The target is acylphosphatase from Chromohalobacter salexigens, a small enzyme that hydrolyzes acyl phosphates. The site covers one face of a helix and the strands beside it, and mixes hydrophobic side chains with charged ones.

Target sequence: MHDRCLKAWVTGRVQGVGFRAATRDQALTAGVTGYARNLPDGRVEVLLCGESSAVDRVVRWLWQGPPASRVTHVECEQAEDPPPGTFELG

The starting design is an 89-residue minibinder: SKDEMKLVYFEALLPEKYEEKFKENKDKISDEEKDKLGKIGEKILKYMALKKNGIKPEFSIEKDLKELKEILKKFLTEEEIEKFIKSLQ

The two are predicted to dock like this:
């Protein structure tokens, strides 16, 4: 139970508020790889791959977001994606 | 693990200081209770997020907090449970 890859969809005022960059900073600090990308429907899609506790800490942070954001929900699903070697913005 | 994916919400809710106690006692929590923790965790996280954003939730978490307390007794003291539950409200 030391590796986990999950996909999260963040709902709220989460685009245009520095959310993706802040998520990358949190992920890099935690040693988590993945991506954060804006979706056409206004959500942010996040892939988080890493050690289980580290991924969980980033998910906890996603519910808060950076100061300019207003997160109202985070939906998580198990991801079958190959773990990426870095964290990318899209 | 992949089989315990639904616990991600509870694990995100749980304060870091109790993380080790939960991990050490996970075997004492049934699969049914783990499913409940996941559902309770997601609901409480949403409740807290809405309140933080100045949106009054249109649902109650009172029943969920009672169920959470019962499961937490398997690995937290009564004092720890009181502090944790208070922090969610």
């Amino acid at each position: 139970m030391h590796d986990r890859c999950l996909k999260a969809w963040v709902t709220g005022r989460v685009q245009g508020v520095g959310f993706r960059a802040a998520t990358r900073d949190q992920a890099l600090t935690a040693g988590v790889t993945g991506y954060a990308r804006n979706l056409p429907d206004g959500r942010v899609e996040v892939l988080l791959c890493g050690e289980s506790s580290a991924v969980d800490r980033v998910v906890r942070w996603l519910w808060q977001g950076p100061p300019a954001s207003r997160v109202t929900h985070v939906e998580c699903e198990q991801a079958e994606d190959p773990p990426p070697g870095t964290f990318e913005l899209g | 693990s992949k089989d315990e994916m639904k616990l991600v919400y509870f694990e995100a809710l749980l304060p870091e200081k109790y993380e080790e106690k939960f991990k050490e006692n996970k075997d004492k929590i049934s699969d049914e209770e783990k499913d409940k923790l996941g559902k309770i965790g997601e609901k409480i996280l949403k409740y807290m997020a809405l309140k933080k954003n100045g949106i009054k939730p249109e649902f109650s978490i009172e029943k969920d907090l009672k169920e959470l307390k019962e499961i937490l007794k398997k690995f937290l003291t009564e004092e720890e449970i009181e502090k944790f539950i208070k922090s969610l409200q």

All structures and binding outcomes here are computational predictions, and none comes from an assay. At the start, the binder's first helix lies against target Val59, Arg60, Trp63 and Cys76, while its third helix covers target Trp63 and the stretch from Arg70 to His73. Each round makes one swap in the parent sequence, meaning the best binder design so far.

In round 1, Lys23 to Leu produces a predicted loss in binding. The lysine, in the binder's second helix, hydrogen bonds to target Ser53, whereas leucine finds no lasting contact. A hydrocarbon side chain cannot make that bond, which probably accounts for the loss. Lys23 stays.

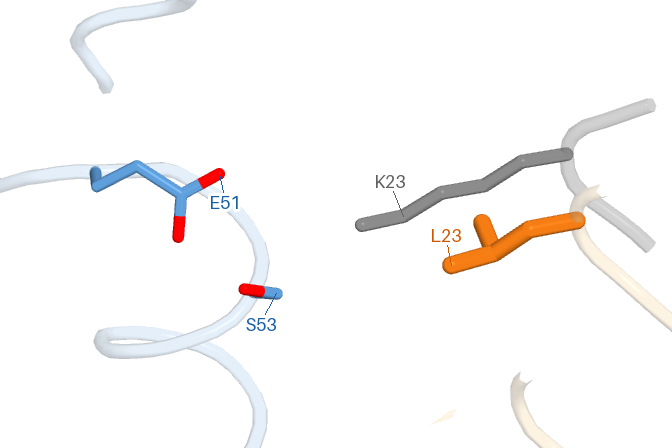
Binder Lys23 to Leu, with the old side chain in gray, the new one in orange, and target Glu51 and Ser53 in blue. Only one of the repeated predictions is pictured each time, with dashes for its possible hydrogen bonds; some don't hold up in repeat predictions, and the text doesn't count them.

Round 2 swaps Met48 to Gln, and the prediction is favorable. In the binder's third helix, methionine has no stable contact with the target, and glutamine only grazes target Arg60 and Gln64. Elsewhere, binder Tyr9 and Lys52 gain hydrogen bonds to the target backbone at Val74 and Pro66, respectively. Binder Glu42 settles against target Trp63, while binder Glu11 stops packing against target Asp56. The benefit may come from this adjusted fit more than from glutamine's own contacts. Gln48 is carried forward.

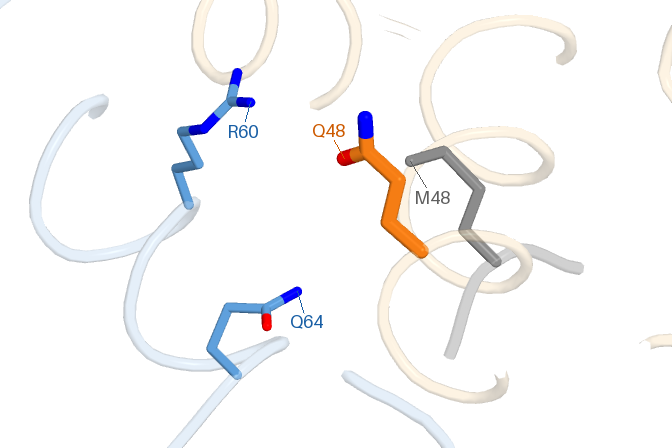
Binder Met48 to Gln, with target Arg60 and Gln64.

For round 3, modeling suggests that on swapping Ile55 to Glu the binder gains affinity. This loop position goes from brushing target Arg70 to forming a salt bridge with it. The likely reason for the gain is that a carboxylate complements the arginine's positive charge, as isoleucine cannot. Glu55 joins the parent sequence.

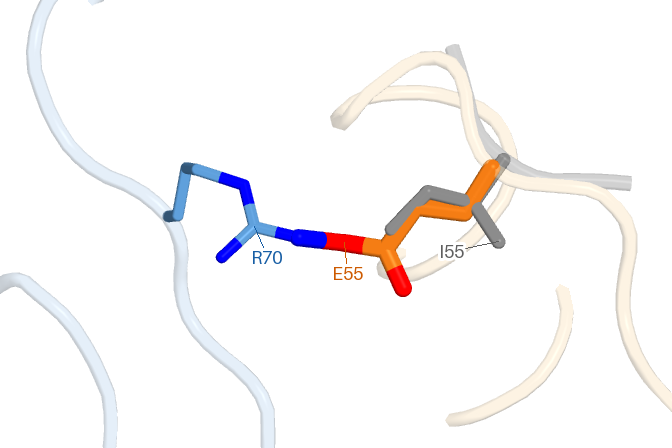
Binder Ile55 to Glu, with target Arg70.

In round 4, Val8 to His makes for a far worse binder in the model. Valine, in the first helix, rests against target Cys76. Histidine instead contacts target Leu6 and hydrogen bonds to target Arg4. These new contacts apparently cannot make up for replacing a compact hydrophobic group with a larger, polar ring. Val8 is kept.

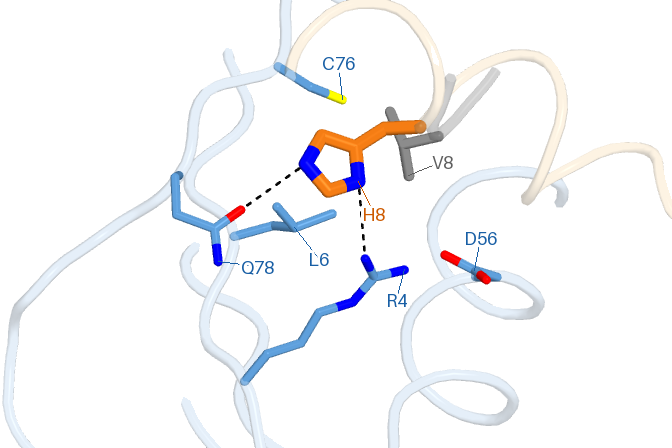
Binder Val8 to His, with target Arg4, Leu6, Asp56, Cys76 and Gln78.

In round 5, the predicted effect of Ala12 to Gly, judged against the parent sequence, is neutral. The alanine, also in the first helix, nestles against target Val59 and Arg60, while glycine only skims target Asp56 and Arg60. Binder Leu13 loses its backbone hydrogen bond to target Arg60, and binder Glu42 leaves target His73. Possibly in compensation, binder Val8 and Tyr9 both close onto target Val59, and Val8 also meets target Asp56. The swap is not adopted.

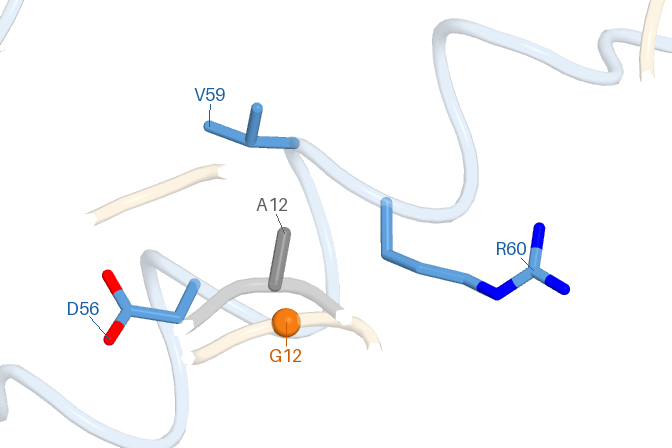
Binder Ala12 to Gly, with target Asp56, Val59 and Arg60.

Introduced in round 6, Ala12 to Asn produces a large loss in predicted binding. The variant cannot be placed reliably on the target, so its contacts are unknown. Since glycine is tolerated, a reasonable inference is that the space against target Val59 and Arg60 is too tight for a larger, polar amide. Ala12 remains.

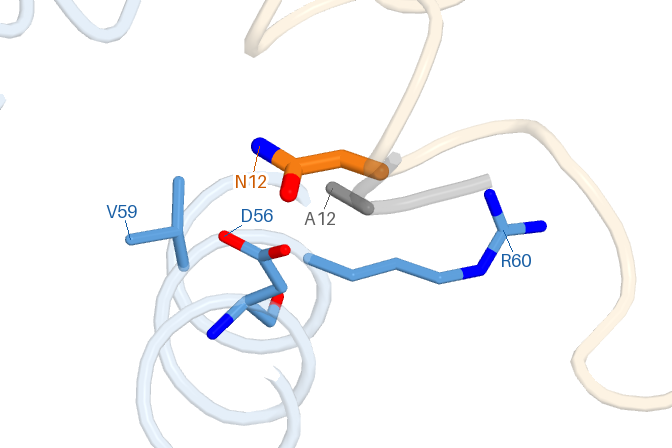
Binder Ala12 to Asn, with target Asp56, Val59 and Arg60.

Round 7, Leu13 to Glu, has essentially no computed effect. This first-helix leucine lies against target Arg60 and hydrogen bonds to it through the binder backbone. Glutamate replaces both interactions with a salt bridge to the same arginine, and binder Glu42 loses its packing against target His73. The trade appears about even, and the parent sequence is unchanged.

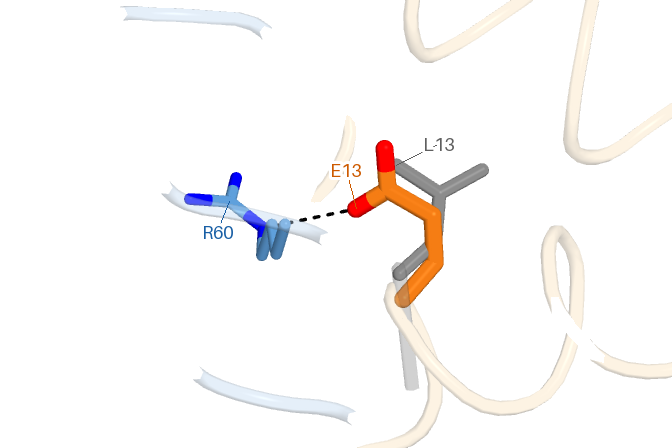
Binder Leu13 to Glu, with target Arg60.

Modeling in round 8 suggests that, with Tyr9 to Ile, the binder loses a great deal of affinity. From the first helix, tyrosine packs against target Trp63 and Cys76 and hydrogen bonds to the target backbone at Val74 and Cys76. Isoleucine, shorter and without a hydroxyl, hardly reaches the tryptophan. Binder Val8 also loses contact with target Cys76. Binder Glu42 is no longer near the like charge of target Glu75, but any relief seems small beside the lost packing and hydrogen bonds. Tyr9 stays.

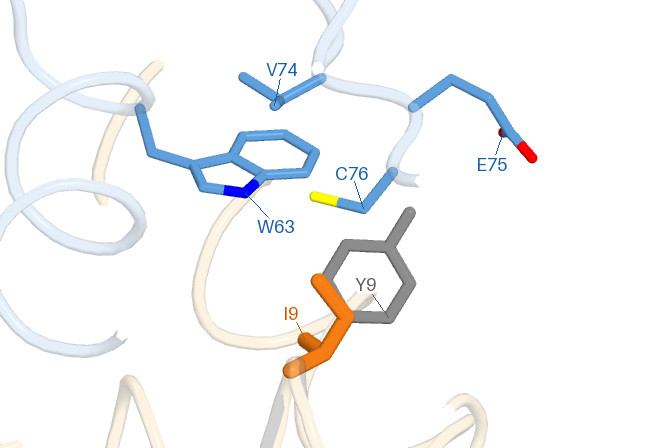
Binder Tyr9 to Ile, with target Trp63, Val74, Glu75 and Cys76.

In round 9, Leu13 to Val makes for a binder of about the same predicted strength. Valine gives up the packing against target Arg60 but keeps the backbone hydrogen bond. Binder Glu19 gains a hydrogen bond to target Ser53, and binder Glu42 moves off target His73. With glutamate also tolerated, leucine's packing here looks dispensable, though the parent sequence keeps Leu13.

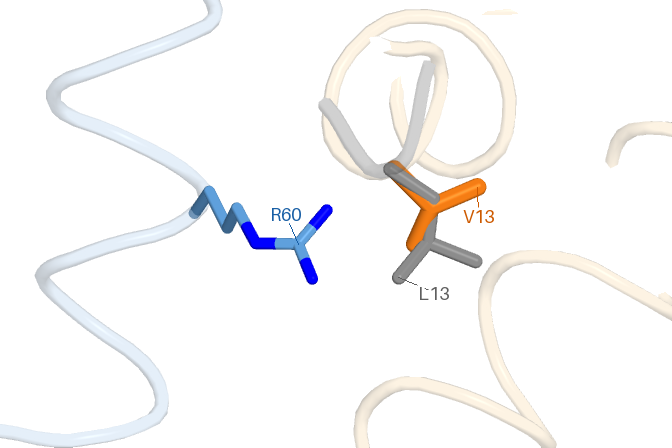
Binder Leu13 to Val, with target Arg60.

In round 10, the effect of Ala49 to Val on computed binding is a large reduction. The third-helix alanine sits against target Trp63, and valine keeps that contact while adding target Thr72. However, binder Glu42 comes off the tryptophan, and hydrogen bonds vanish between the backbone of binder Leu13 and target Arg60, and between binder Lys52 and the backbone of target Pro66. Such scattered losses suggest that the branched side chain wedges the surfaces apart. Ala49 is retained.

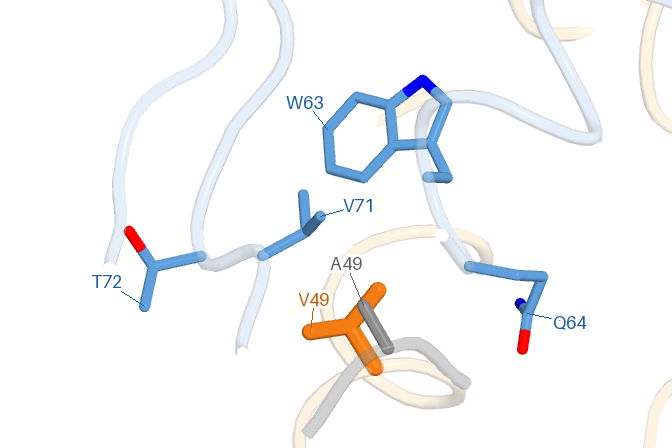
Binder Ala49 to Val, with target Trp63, Gln64, Val71 and Thr72.

Introduced in round 11, Glu19 to Phe produces a loss in modeled binding. Glutamate in the second helix makes only glancing contact with target Ser53, while phenylalanine presses against target Ser53 and Asp56. The ring may shield these polar groups from water without offering hydrogen bonds in return. The swap is dropped.

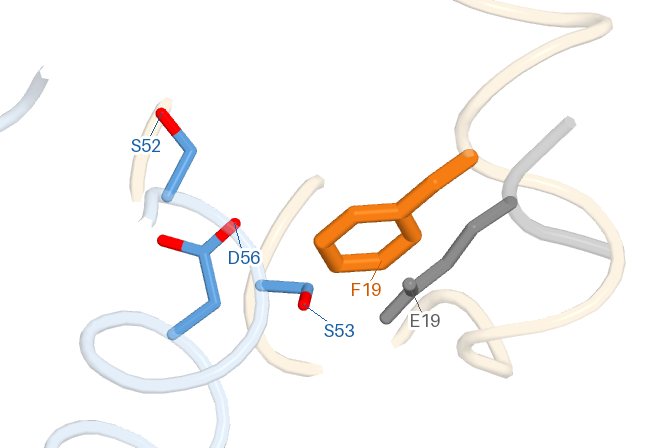
Binder Glu19 to Phe, with target Ser52, Ser53 and Asp56.

Round 12 swaps Glu16 to Ala, with no appreciable effect on the prediction. The second-helix glutamate lies along target Arg57 and forms a salt bridge with it, and alanine keeps neither interaction. The contacts alone do not explain the tolerance, although salt bridges exposed to water often contribute little. Glu16 stays.

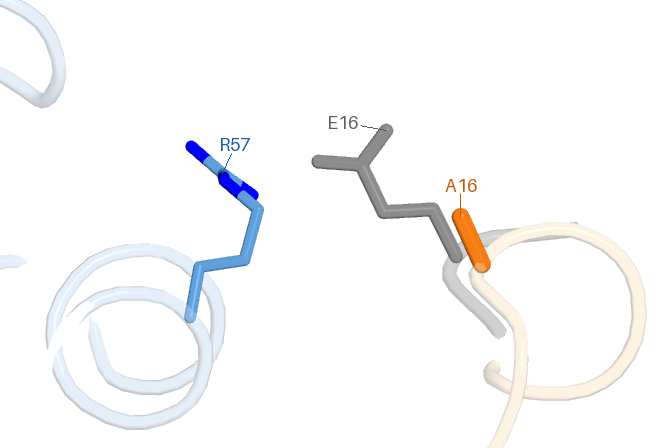
Binder Glu16 to Ala, with target Arg57.

For round 13, modeling suggests that Glu11 to Leu raises the binder's affinity. In the first helix, glutamate forms a salt bridge with target Arg4 but also sits near the negative charge of target Asp56. Leucine touches both only lightly, and binder Glu42 is no longer close to target Glu75. Relief of like-charge repulsion plausibly outweighs the lost salt bridge. Leu11 enters the parent sequence.

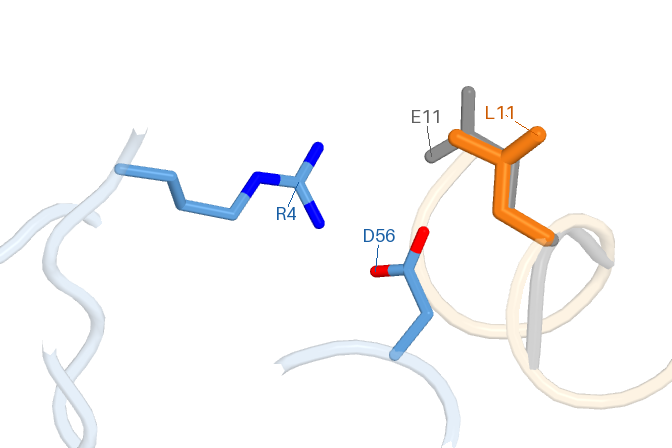
Binder Glu11 to Leu, with target Arg4 and Asp56.

In round 14, Glu19 to Ser makes for an essentially unchanged binder in the model. Glutamate packs against target Ser53 in the current parent sequence, and the shorter serine scarcely reaches it. Binder Glu16 takes over that packing and adds a hydrogen bond to target Ser53, but also approaches the like charge of target Glu51. These shifts may cancel out, and Glu19 is kept.

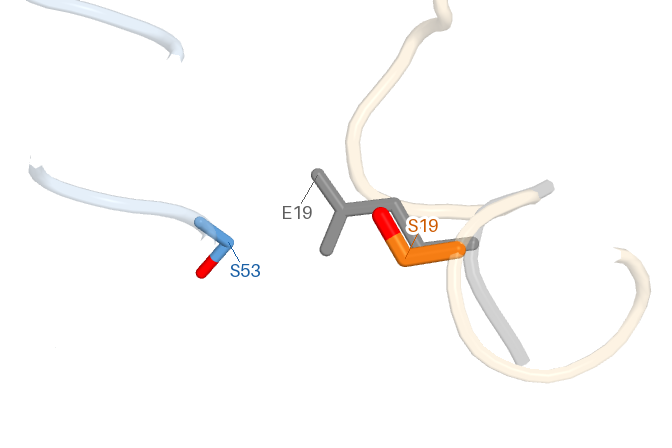
Binder Glu19 to Ser, with target Ser53.

In round 15, the predicted effect of Leu50 to Ala is neutral. Neither side chain holds a contact with the target from this third-helix position, which fits the result. Binder Glu42 and Ala49 both lose their packing against target Trp63, at no evident cost. Leu50 remains.

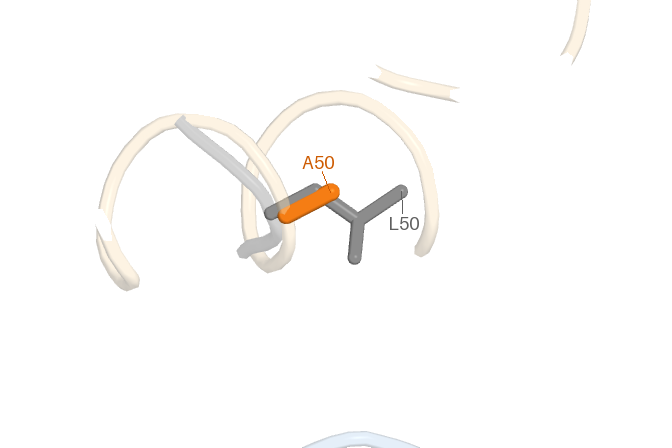
Binder Leu50 to Ala, with no target residue near enough to be drawn.

Introduced in round 16, Ile44 to Val produces no net change in predicted binding. This third-helix position has no lasting contact with the target before or after. Binder Glu42 gains a hydrogen bond to target His73, and binder Lys46 gains one to the backbone of target Thr72, but these seem to add little. The swap is not carried forward.

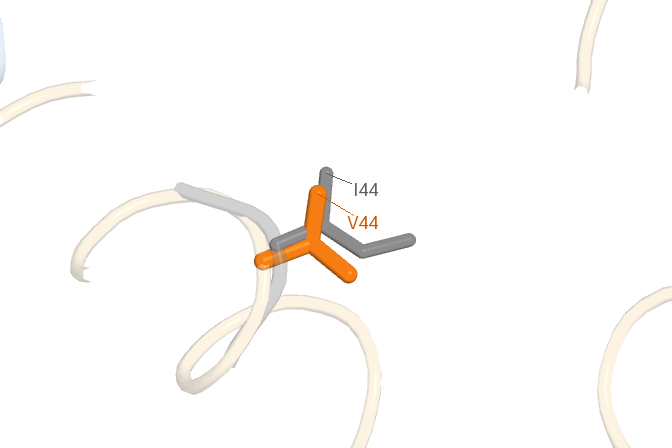
Binder Ile44 to Val, with no target residue near enough to be drawn.

The best design overall combines Met48 to Gln, Ile55 to Glu and Glu11 to Leu. It is predicted to bind far better than the starting design, and its interface is modeled with confidence.

Final sequence: SKDEMKLVYFLALLPEKYEEKFKENKDKISDEEKDKLGKIGEKILKYQALKKNGEKPEFSIEKDLKELKEILKKFLTEEEIEKFIKSLQ

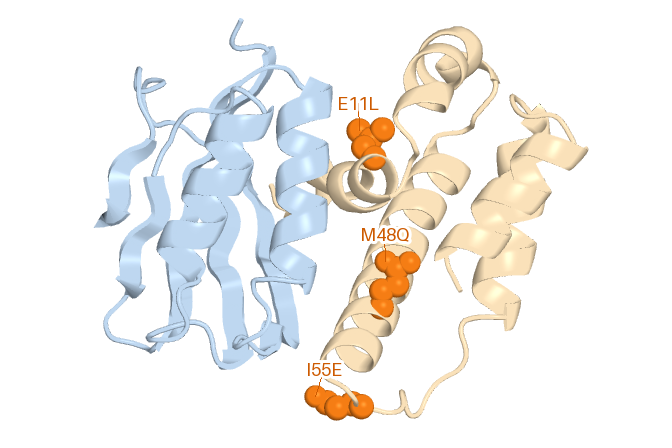
The whole final complex, with the target in pale blue, the binder in pale orange, and the changed binder side chains Leu11, Gln48 and Glu55 as orange spheres.

Against this target, the predictions favor a close fit of the binder's first and third helices. In the first, they favor a compact hydrophobic residue at position 8 against target Cys76, and a tyrosine at 9 that both packs against target Trp63 and hydrogen bonds to the strand backbone. Binder positions 12 and 49 are best kept very small, facing target Val59 and Arg60 in one case and target Trp63 in the other. Binder Met5, Leu45, Lys52 and Asn53 also line the interface, but no swap tests them.

Around this core, the predictions favor a binder with glutamate at 55 to pair with target Arg70, leucine over glutamate at 11 near target Asp56, glutamine at 48 and lysine at 23. Binder positions 13, 16, 44 and 50 tolerate the swaps tried. The changes to avoid are added bulk at 8, 12 or 49, loss of the tyrosine at 9, and hydrophobic replacements at 19 or 23 beside the polar patch around target Ser53.